Recognition of 5-formyltetrahydrofolate cyclo-ligase by a minibinder

The target is 5-formyltetrahydrofolate cyclo-ligase from Pseudomonadota.

Target sequence: MVPSTSPFSEKISARKEARARRKSLAHAGFASAIARHAEGLQLRKDMIVGAYHALPDEADPAALLARLVELGCHIAFPRVAAKHQPLDYHRVPDGEVLVPGAFGIHEPLAHWPRVTPGLLLVPLLAFDPAGHRLGYGGGFYDRTLEKLDVPAIGIAYAGQEVASLPHEAHDRTLDMILTEQGLRHFR

Starting minibinder: GGVRIPYGDGGSIIVVPNPDEENDKLMEILYYASEEILKELDEEEIKKIVLPVLKRLVKIDDPERIKILSYEIDENDPNILDVVVELKEEEQ

Structure prediction before any mutation:
């Protein structure tokens, strides 16, 4: 049994509370609401957009992704290389399809074309008005953002905003946040 | 955040929230599956589910190095099993 007052236990409790809050905010119409803002994301023809497959309790970008493809973008998905490494991104090869499972999202195969996104869509548990997002010790997205230096767009329910998040001076903030209330720039 | 690794025939997924960088012995793992599946799991089955993820992320092949400290279905979501594992030192 993990002690209930340890720093590790406190991190688990914080994540659980953030997941519960996010789940309570889920609603019909979110997907279409954010898809309407696709053109505001500073897109280029043939731009590679680094996306994610939403878990059931995450803000789901699927309708936005479909719109981005219509606008001429290509979609890539992350694959974990190892602990403490940035995410690798792979595009779906011609003739292959990523199909959502009941709870699962297919991770791209290691041999699928590895690509460098020009823009990242980032899932999160919480964000603040300064563009910080909830991170527990420099996770995979933090390393990826540091390495790629491309626009980072958080995807969230509006109610995931909190007044302030702890952060370090070198942490990379989001460039924008997209919620059902629209697109907001942090810089 | 965290990482998302498909498990099984596409009806399940394992999420490792950002691993604790200051404590390499403890990890939280979230296992998303149907409520019916989660209700039936015992500790040995859970160990089999998490071992491939731990092999990939922290290079542990030996199931004897994995101790399940706790597992519980999330009180707010019956499709999430929240697992805490301890990674044991190799035996001499």
């Amino acid at each position: 049994m993990v002690p209930s007052t340890s720093p590790f236990s406190e991190k688990i409790s914080a994540r659980k509370e953030a997941r519960a809050r996010r789940k309570s905010l889920a609603h019909a119409g979110f997907a279409s609401a954010i898809a309407r803002h696709a053109e505001g994301l500073q897109l280029r023809k043939d731009m590679i957009v680094g996306a994610y497959h939403a878990l059931p309790d995450e803000a789901d970008p699927a309708a936005l992704l479909a719109r981005l493809v219509e606008l001429g973008c290509h979609i890539a998905f992350p694959r974990v290389a190892a602990k403490h490494q940035p995410l690798d991104y792979h595009r779906v090869p011609d003739g292959e399809v990523l199909v959502p499972g009941a709870f699962g999202i297919h991770e791209p195969l290691a041999h699928w074309p590895r690509v460098t996104p020009g823009l990242l869509l980032v899932p999160l548990l919480a964000f603040d008005p300064a563009g910080h997002r909830l991170g527990y010790g420099g996770g995979f997205y933090d390393r990826t953002l540091e390495k790629l230096d491309v626009p980072a767009i958080g995807i969230a329910y509006a109610g995931q905003e909190v007044a302030s998040l702890p952060h370090e001076a070198h942490d990379r903030t989001l460039d924008m946040i997209l919620t059902e209330q629209g697109l907001r720039h942090f810089r | 955040g965290g990482v998302r690794i498909p498990y099984g025939d596409g009806g399940s997924i394992i999420v490792v929230p950002n691993p604790d960088e200051e404590n390499d012995k403890l990890m939280e793992i979230l296992y998303y599956a149907s409520e019916e599946i989660l209700k039936e799991l015992d500790e040995e089955e859970i160990k089999k589910i998490v071992l491939p993820v731990l092999k990939r992320l922290v290079k542990i092949d030996d199931p004897e190095r994995i101790k399940i400290l706790s597992y519980e279905i999330d009180e707010n979501d019956p499709n999430i099993l929240d697992v805490v594992v301890e990674l044991k030192e190799e035996e001499q």

Every structure and every change in binding described here is a computed prediction, not a measurement.

Round 1 mutates the binder from N to Y at position 18 and Y to M at position 32, and the variant underperforms the starting design in silico. N18, on the second strand, only grazes target Y136, whereas Y32, on the third, lies against the target's L55, P56 and D57 and hydrogen bonds to D57. Methionine has neither ring nor hydroxyl, a plausible cost, but the variant cannot be placed reliably. The starting design remains the incumbent.

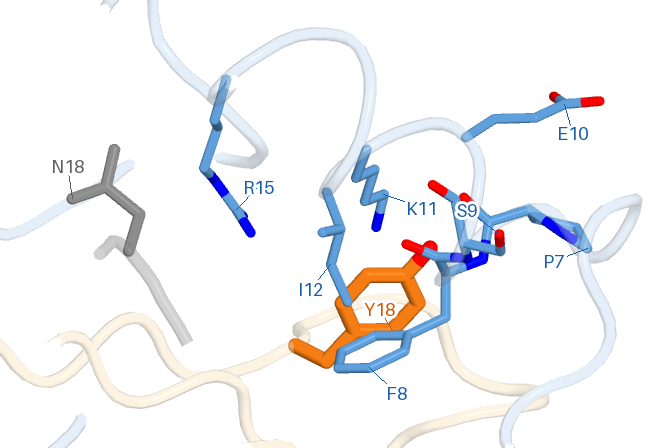
N to Y at position 18, overlaid on the earlier pose, with the old side chain gray, the new one orange and target residues, including F8, K11 and R15, blue. In every panel, a dashed line is a polar contact in that particular model; a bond that most other predictions lack is treated as absent in the text.

Round 2 pairs P to K at position 19 with V to A at position 84 and is inferior by the score. Binder P19 has no stable partner, but V84, on the fifth strand, meets the target's V2 and F8. Alanine may be too short to cover that hydrophobic patch, though the binding mode is uncertain and the lysine could also contribute.

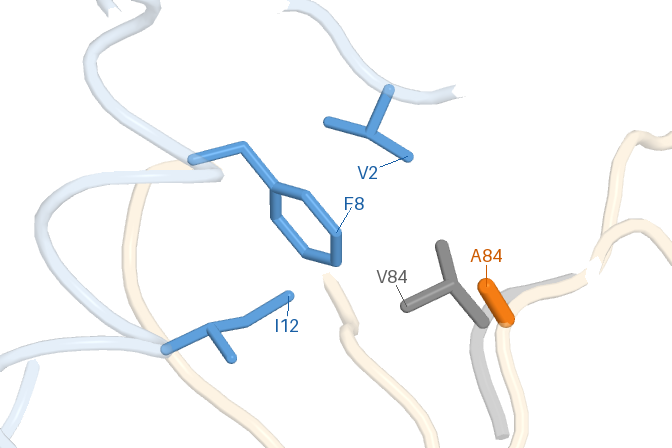
V to A at position 84, overlaid on the earlier pose near target V2, F8 and I12.

In round 3, E to Q at position 21 and Y to V at position 32 underperform severely in silico. The binder's loop residue E21, which rests against target H84, loses its charge. Valine presumably cannot span the target's L55 to D57 loop as tyrosine does, but no dependable complex emerges to separate these effects.

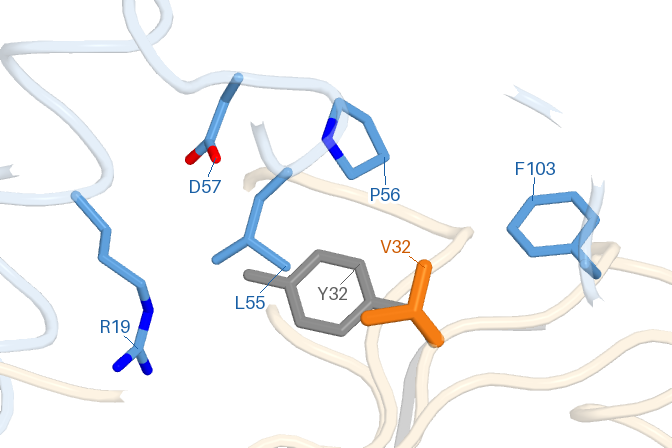
Y to V at position 32, with target L55, P56 and D57.

Round 4 brings R to K at position 4 and P to A at position 17, with a result far inferior by the score. On the binder's first strand, R4 leans on target L55 and forms a salt bridge with E58, while P17 just brushes target R15. The variant has no clear placement. Lysine keeps the charge, so the loss may reflect arginine's reach, proline's backbone constraint, or both.

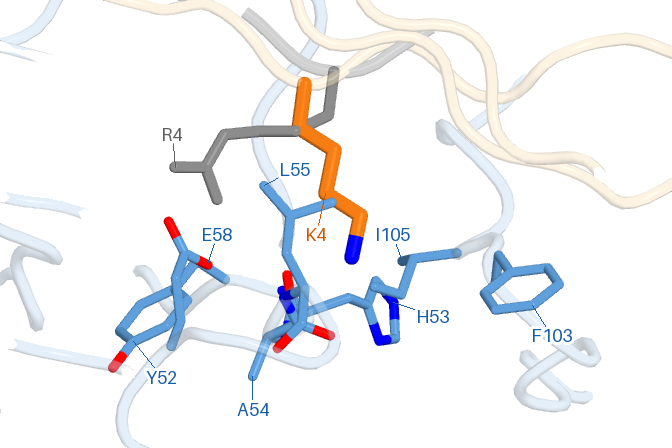
R to K at position 4, overlaid on the earlier pose near target H53, L55 and E58.

With L to P at position 26 and L to F at position 69, round 5 roughly matches the incumbent in silico. Proline preserves the third strand's contact with target F8. Phenylalanine, on the fourth strand, keeps target V2 and adds M1, and binder L30 now reaches target Y136. These nonpolar replacements appear tolerated together, but neither is kept.

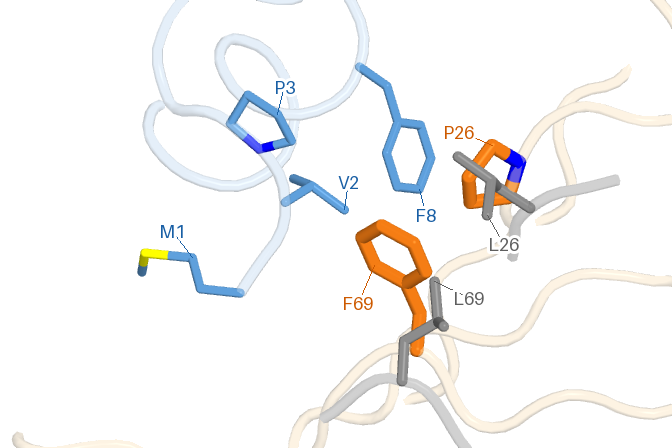
L to F at position 69 and L to P at position 26, with target M1, V2 and F8.

Round 6 introduces E to D at position 21 and S to P at position 34, and it outperforms the incumbent in silico. The shorter acid gives up target H84, while the proline ring settles against target F103, which serine scarcely reached. Binder I13 and V15 gain target I105 and Y136 respectively, and binder N76 loses its backbone hydrogen bond to target K23. Added nonpolar contact is a likely explanation, although neither loop mutation is tested alone. Both pass into the new incumbent.

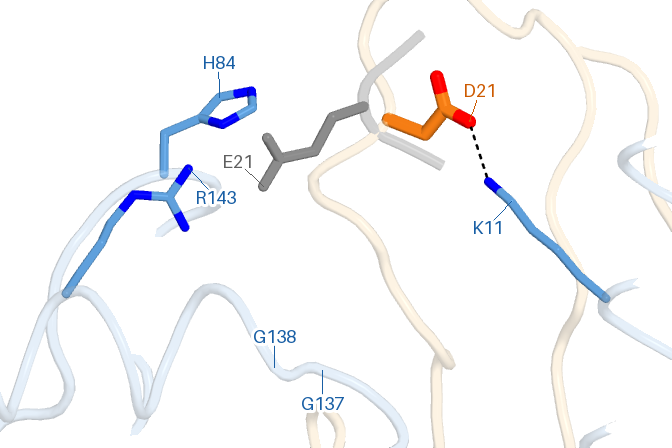
E to D at position 21, with target H84, G138 and R143.

Round 7, L to K at position 26 with A to N at position 33, is far inferior by the score. Binder L26 covers target F8, and A33 sits at the fringe of target F103. A charged side chain may be a poor partner for the F8 ring, but the modelled complex is too uncertain to confirm this.

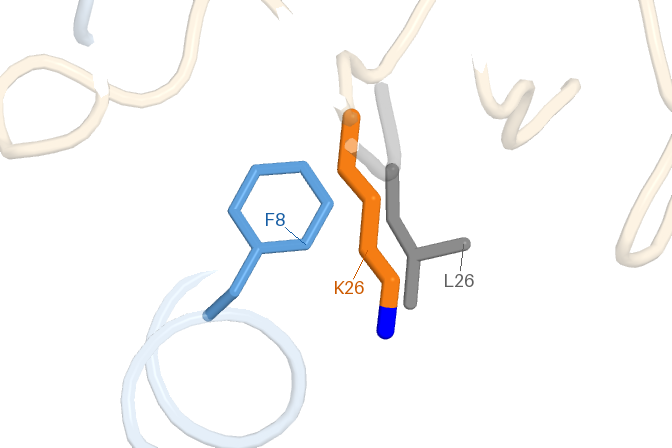
L to K at position 26, with target F8.

The mutations of round 8 are Y to F at position 32 and R to W at position 56, which underperform by a wide margin in silico. Phenylalanine lacks the hydroxyl for bonding to target D57. R56, on the binder's second helix, lies near the like-charged target R79 but pairs with E107 and hydrogen bonds to the V80 backbone. Losing polar anchors at both sites could explain why no reliable arrangement is found.

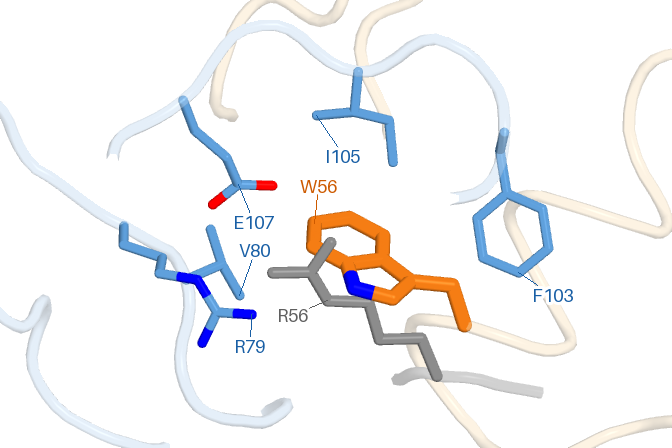
R to W at position 56, with target R79, V80 and E107.

Round 9 tries G to I at position 1 and I to L at position 13 and comes out about level by the score. The terminal isoleucine nestles against target P123, L124 and Y136, in a region glycine only skimmed. Leucine, however, loses the contacts I13 made with target L55, F103 and I105, and neighbouring binder residues exchange partners. Gains and losses may cancel, and the incumbent stands.

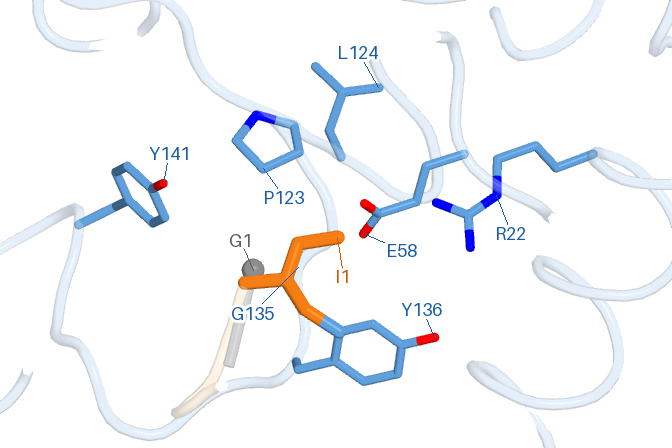
G to I at position 1, with target P123, L124 and Y136.

In round 10, G to V at position 2 and E to Y at position 28 underperform in silico. Valine engages target Y136. Tyrosine, on the third strand, keeps target I12 and adds F8, but forfeits glutamate's salt bridge to R15. The binder also shifts, drawing its I13 away from target L55, F103 and I105. The new hydrophobic contacts apparently do not repay these losses.

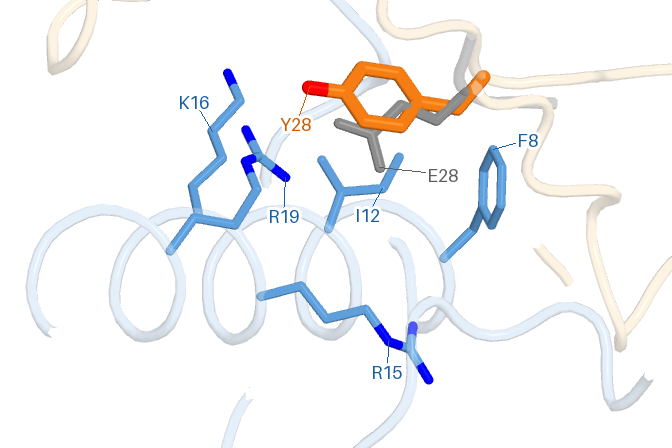
E to Y at position 28, with target F8, I12 and R15.

Round 11 combines E to Q at position 28 with E to T at position 72 and is inferior by the score. Glutamine still touches target I12 but has no salt bridge to R15, and threonine, on the fourth strand, drops the one to K16. Binder E75 takes up target K16, yet the result suggests that this basic helix prefers acids on the facing strands.

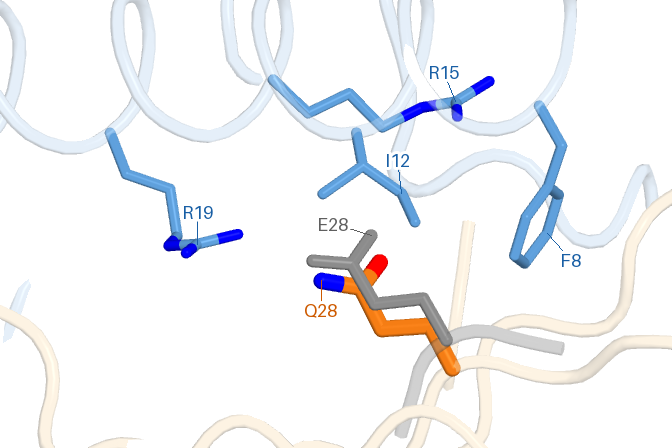
E to Q at position 28, with target I12, R15 and R19.

P to V at position 17 and N to W at position 18, in round 12, leave the design essentially unchanged in silico. Valine keeps proline's contacts with target R15 and Y136. Tryptophan lies against target K83 and G138, and the backbone hydrogen bond from position 18 moves from target Y136 to G138. There seems to be room for bulk here but no net reward, and the pair is set aside.

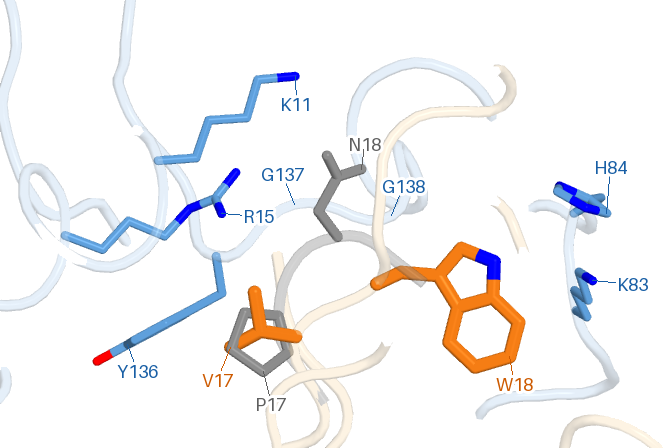
N to W at position 18 and P to V at position 17, with target R15, K83, Y136 and G138.

Round 13 makes N to L at position 18 and Y to H at position 32, and the variant is far inferior by the score. Its placement is unresolved, so the fate of N18's backbone bond to target Y136 is unknown. Histidine is aromatic and polar but shorter than tyrosine, and it may fail both to cover target L55 and P56 and to reach D57.

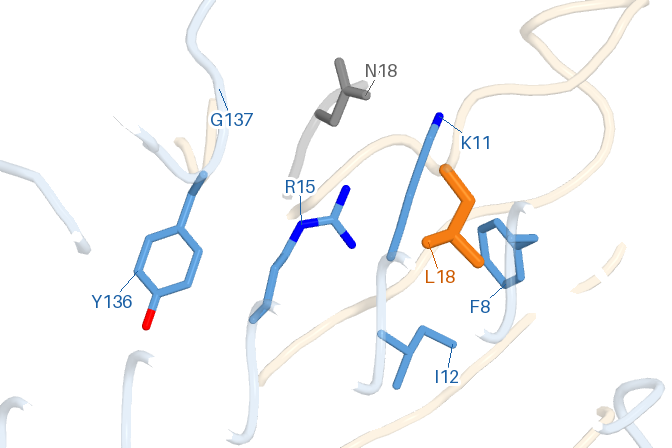
N to L at position 18, overlaid on the earlier pose near target K11, R15 and Y136.

Round 14 joins G to R at position 2, A to G at position 33 and D to E at position 74, and it underperforms in silico. Glycine loses the faint touch on target F103, and the longer acid retains the salt bridge to target R19. The new arginine pairs with target E58, but binder R4 loses that same partner as the pose moves, so the bridge looks like a trade. Binder V3 and P6 also part from target F140 and E107 respectively.

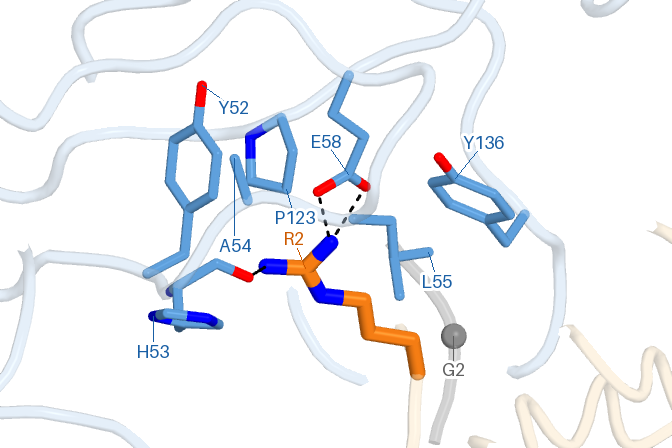
G to R at position 2, with target H53, E58 and Y136.

In round 15, N to L at position 18, P to W at position 19 and A to Y at position 33 underperform heavily in silico. Leucine contacts target Y136 without the former backbone bond, tryptophan spreads over target K83, G138 and F140, and tyrosine finds no lasting partner. The added bulk may drive the accompanying shift, which separates binder V3 from target V80 and F140 and brings binder E22 near the like-charged target E168.

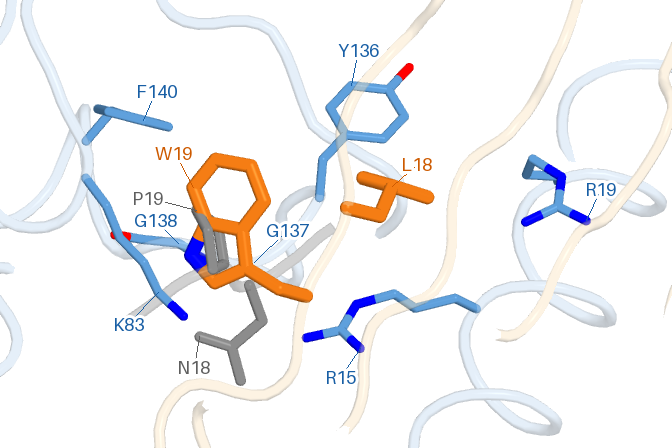
P to W at position 19 and N to L at position 18, with target K83, Y136, G138 and F140.

Round 16 applies D to E at position 21, Y to F at position 31 and P to N at position 52, and it is far superior by the score. Where aspartate had no steady partner, glutamate lies against target G138, hydrogen bonds to the G139 backbone and forms a salt bridge with R143. The binder repositions, its G1, I14 and V16 gaining target H53, H106 and L55 respectively, while its V3 leaves target V80 and F140.

Glutamate's extra reach is probably only part of the explanation, since the starting design has E21 without these contacts. Positions 31 and 52 make no stable target contact before or after, but may influence the binder's shape, particularly through the removal of a proline from its second helix. All three mutations enter the new incumbent.

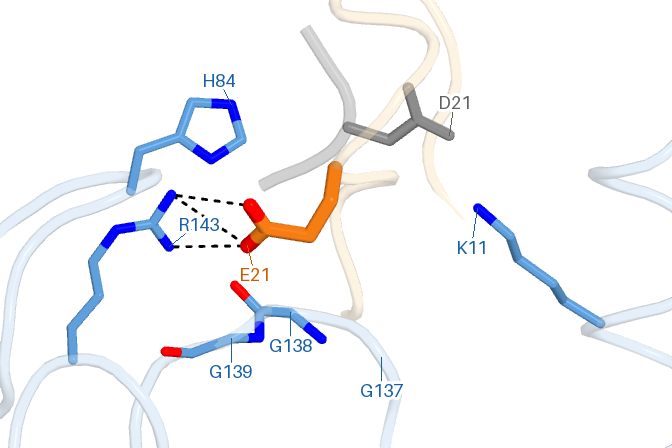
D to E at position 21, with target G138, G139 and R143.

Round 17 tests I to L at position 14, L to I at position 26 and N to Q at position 76, which prove far inferior by the score. Position 14 swaps target H106 for P56, position 26 keeps target F8 and adds P3, and position 76 retains target A20 but loses its backbone bond to K23. Binder G1 also releases target H53, while new backbone bonds form elsewhere. Side-chain shape may matter, but the contacts do not clearly explain so large a drop.

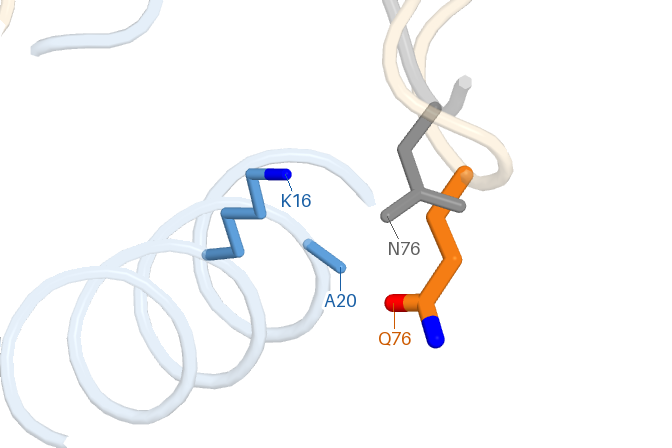
N to Q at position 76, with target K16 and A20.

The best design overall comes from round 16 and far outperforms the start in silico. It carries Y to F at position 31, S to P at position 34 and P to N at position 52, with position 21 back at glutamate, and its interface is predicted with confidence.

Final minibinder: GGVRIPYGDGGSIIVVPNPDEENDKLMEILFYAPEEILKELDEEEIKKIVLNVLKRLVKIDDPERIKILSYEIDENDPNILDVVVELKEEEQ

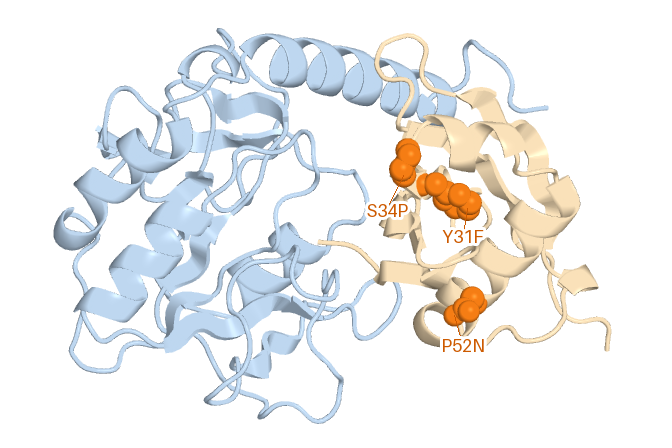
The whole final complex, with the target pale blue, the binder pale orange and side chains that differ from the start as orange spheres.

The predictions favor a binder that meets this target's basic residues with acids: E21 for target R143, E28 for R15, D20 and E22 for K11, D24 for K83, D74 for R19 and D77 for K23. They favor nonpolar side chains at binder positions 26, 69 and 84 over target V2 and F8, and at 14 and 16 against target H106 and L55. Tyrosine at 32 offers both ring and hydroxyl to the target's L55 to D57 loop, and every variant replacing it fares worse, though always with a second mutation. Binder R4 hydrogen bonds to target G104 and H106, and binder R56 pairs with target E107. F31, P34 and N52 accompany the predicted gains, but their individual roles are unresolved.

The same predictions argue against removing the acid at binder position 28, placing lysine at 26, replacing the arginines at 4 and 56, or substituting large hydrophobic residues at 18, 19 and 33 together. Even conservative exchanges deserve caution, and a new contact often brings no predicted benefit when it displaces an existing one.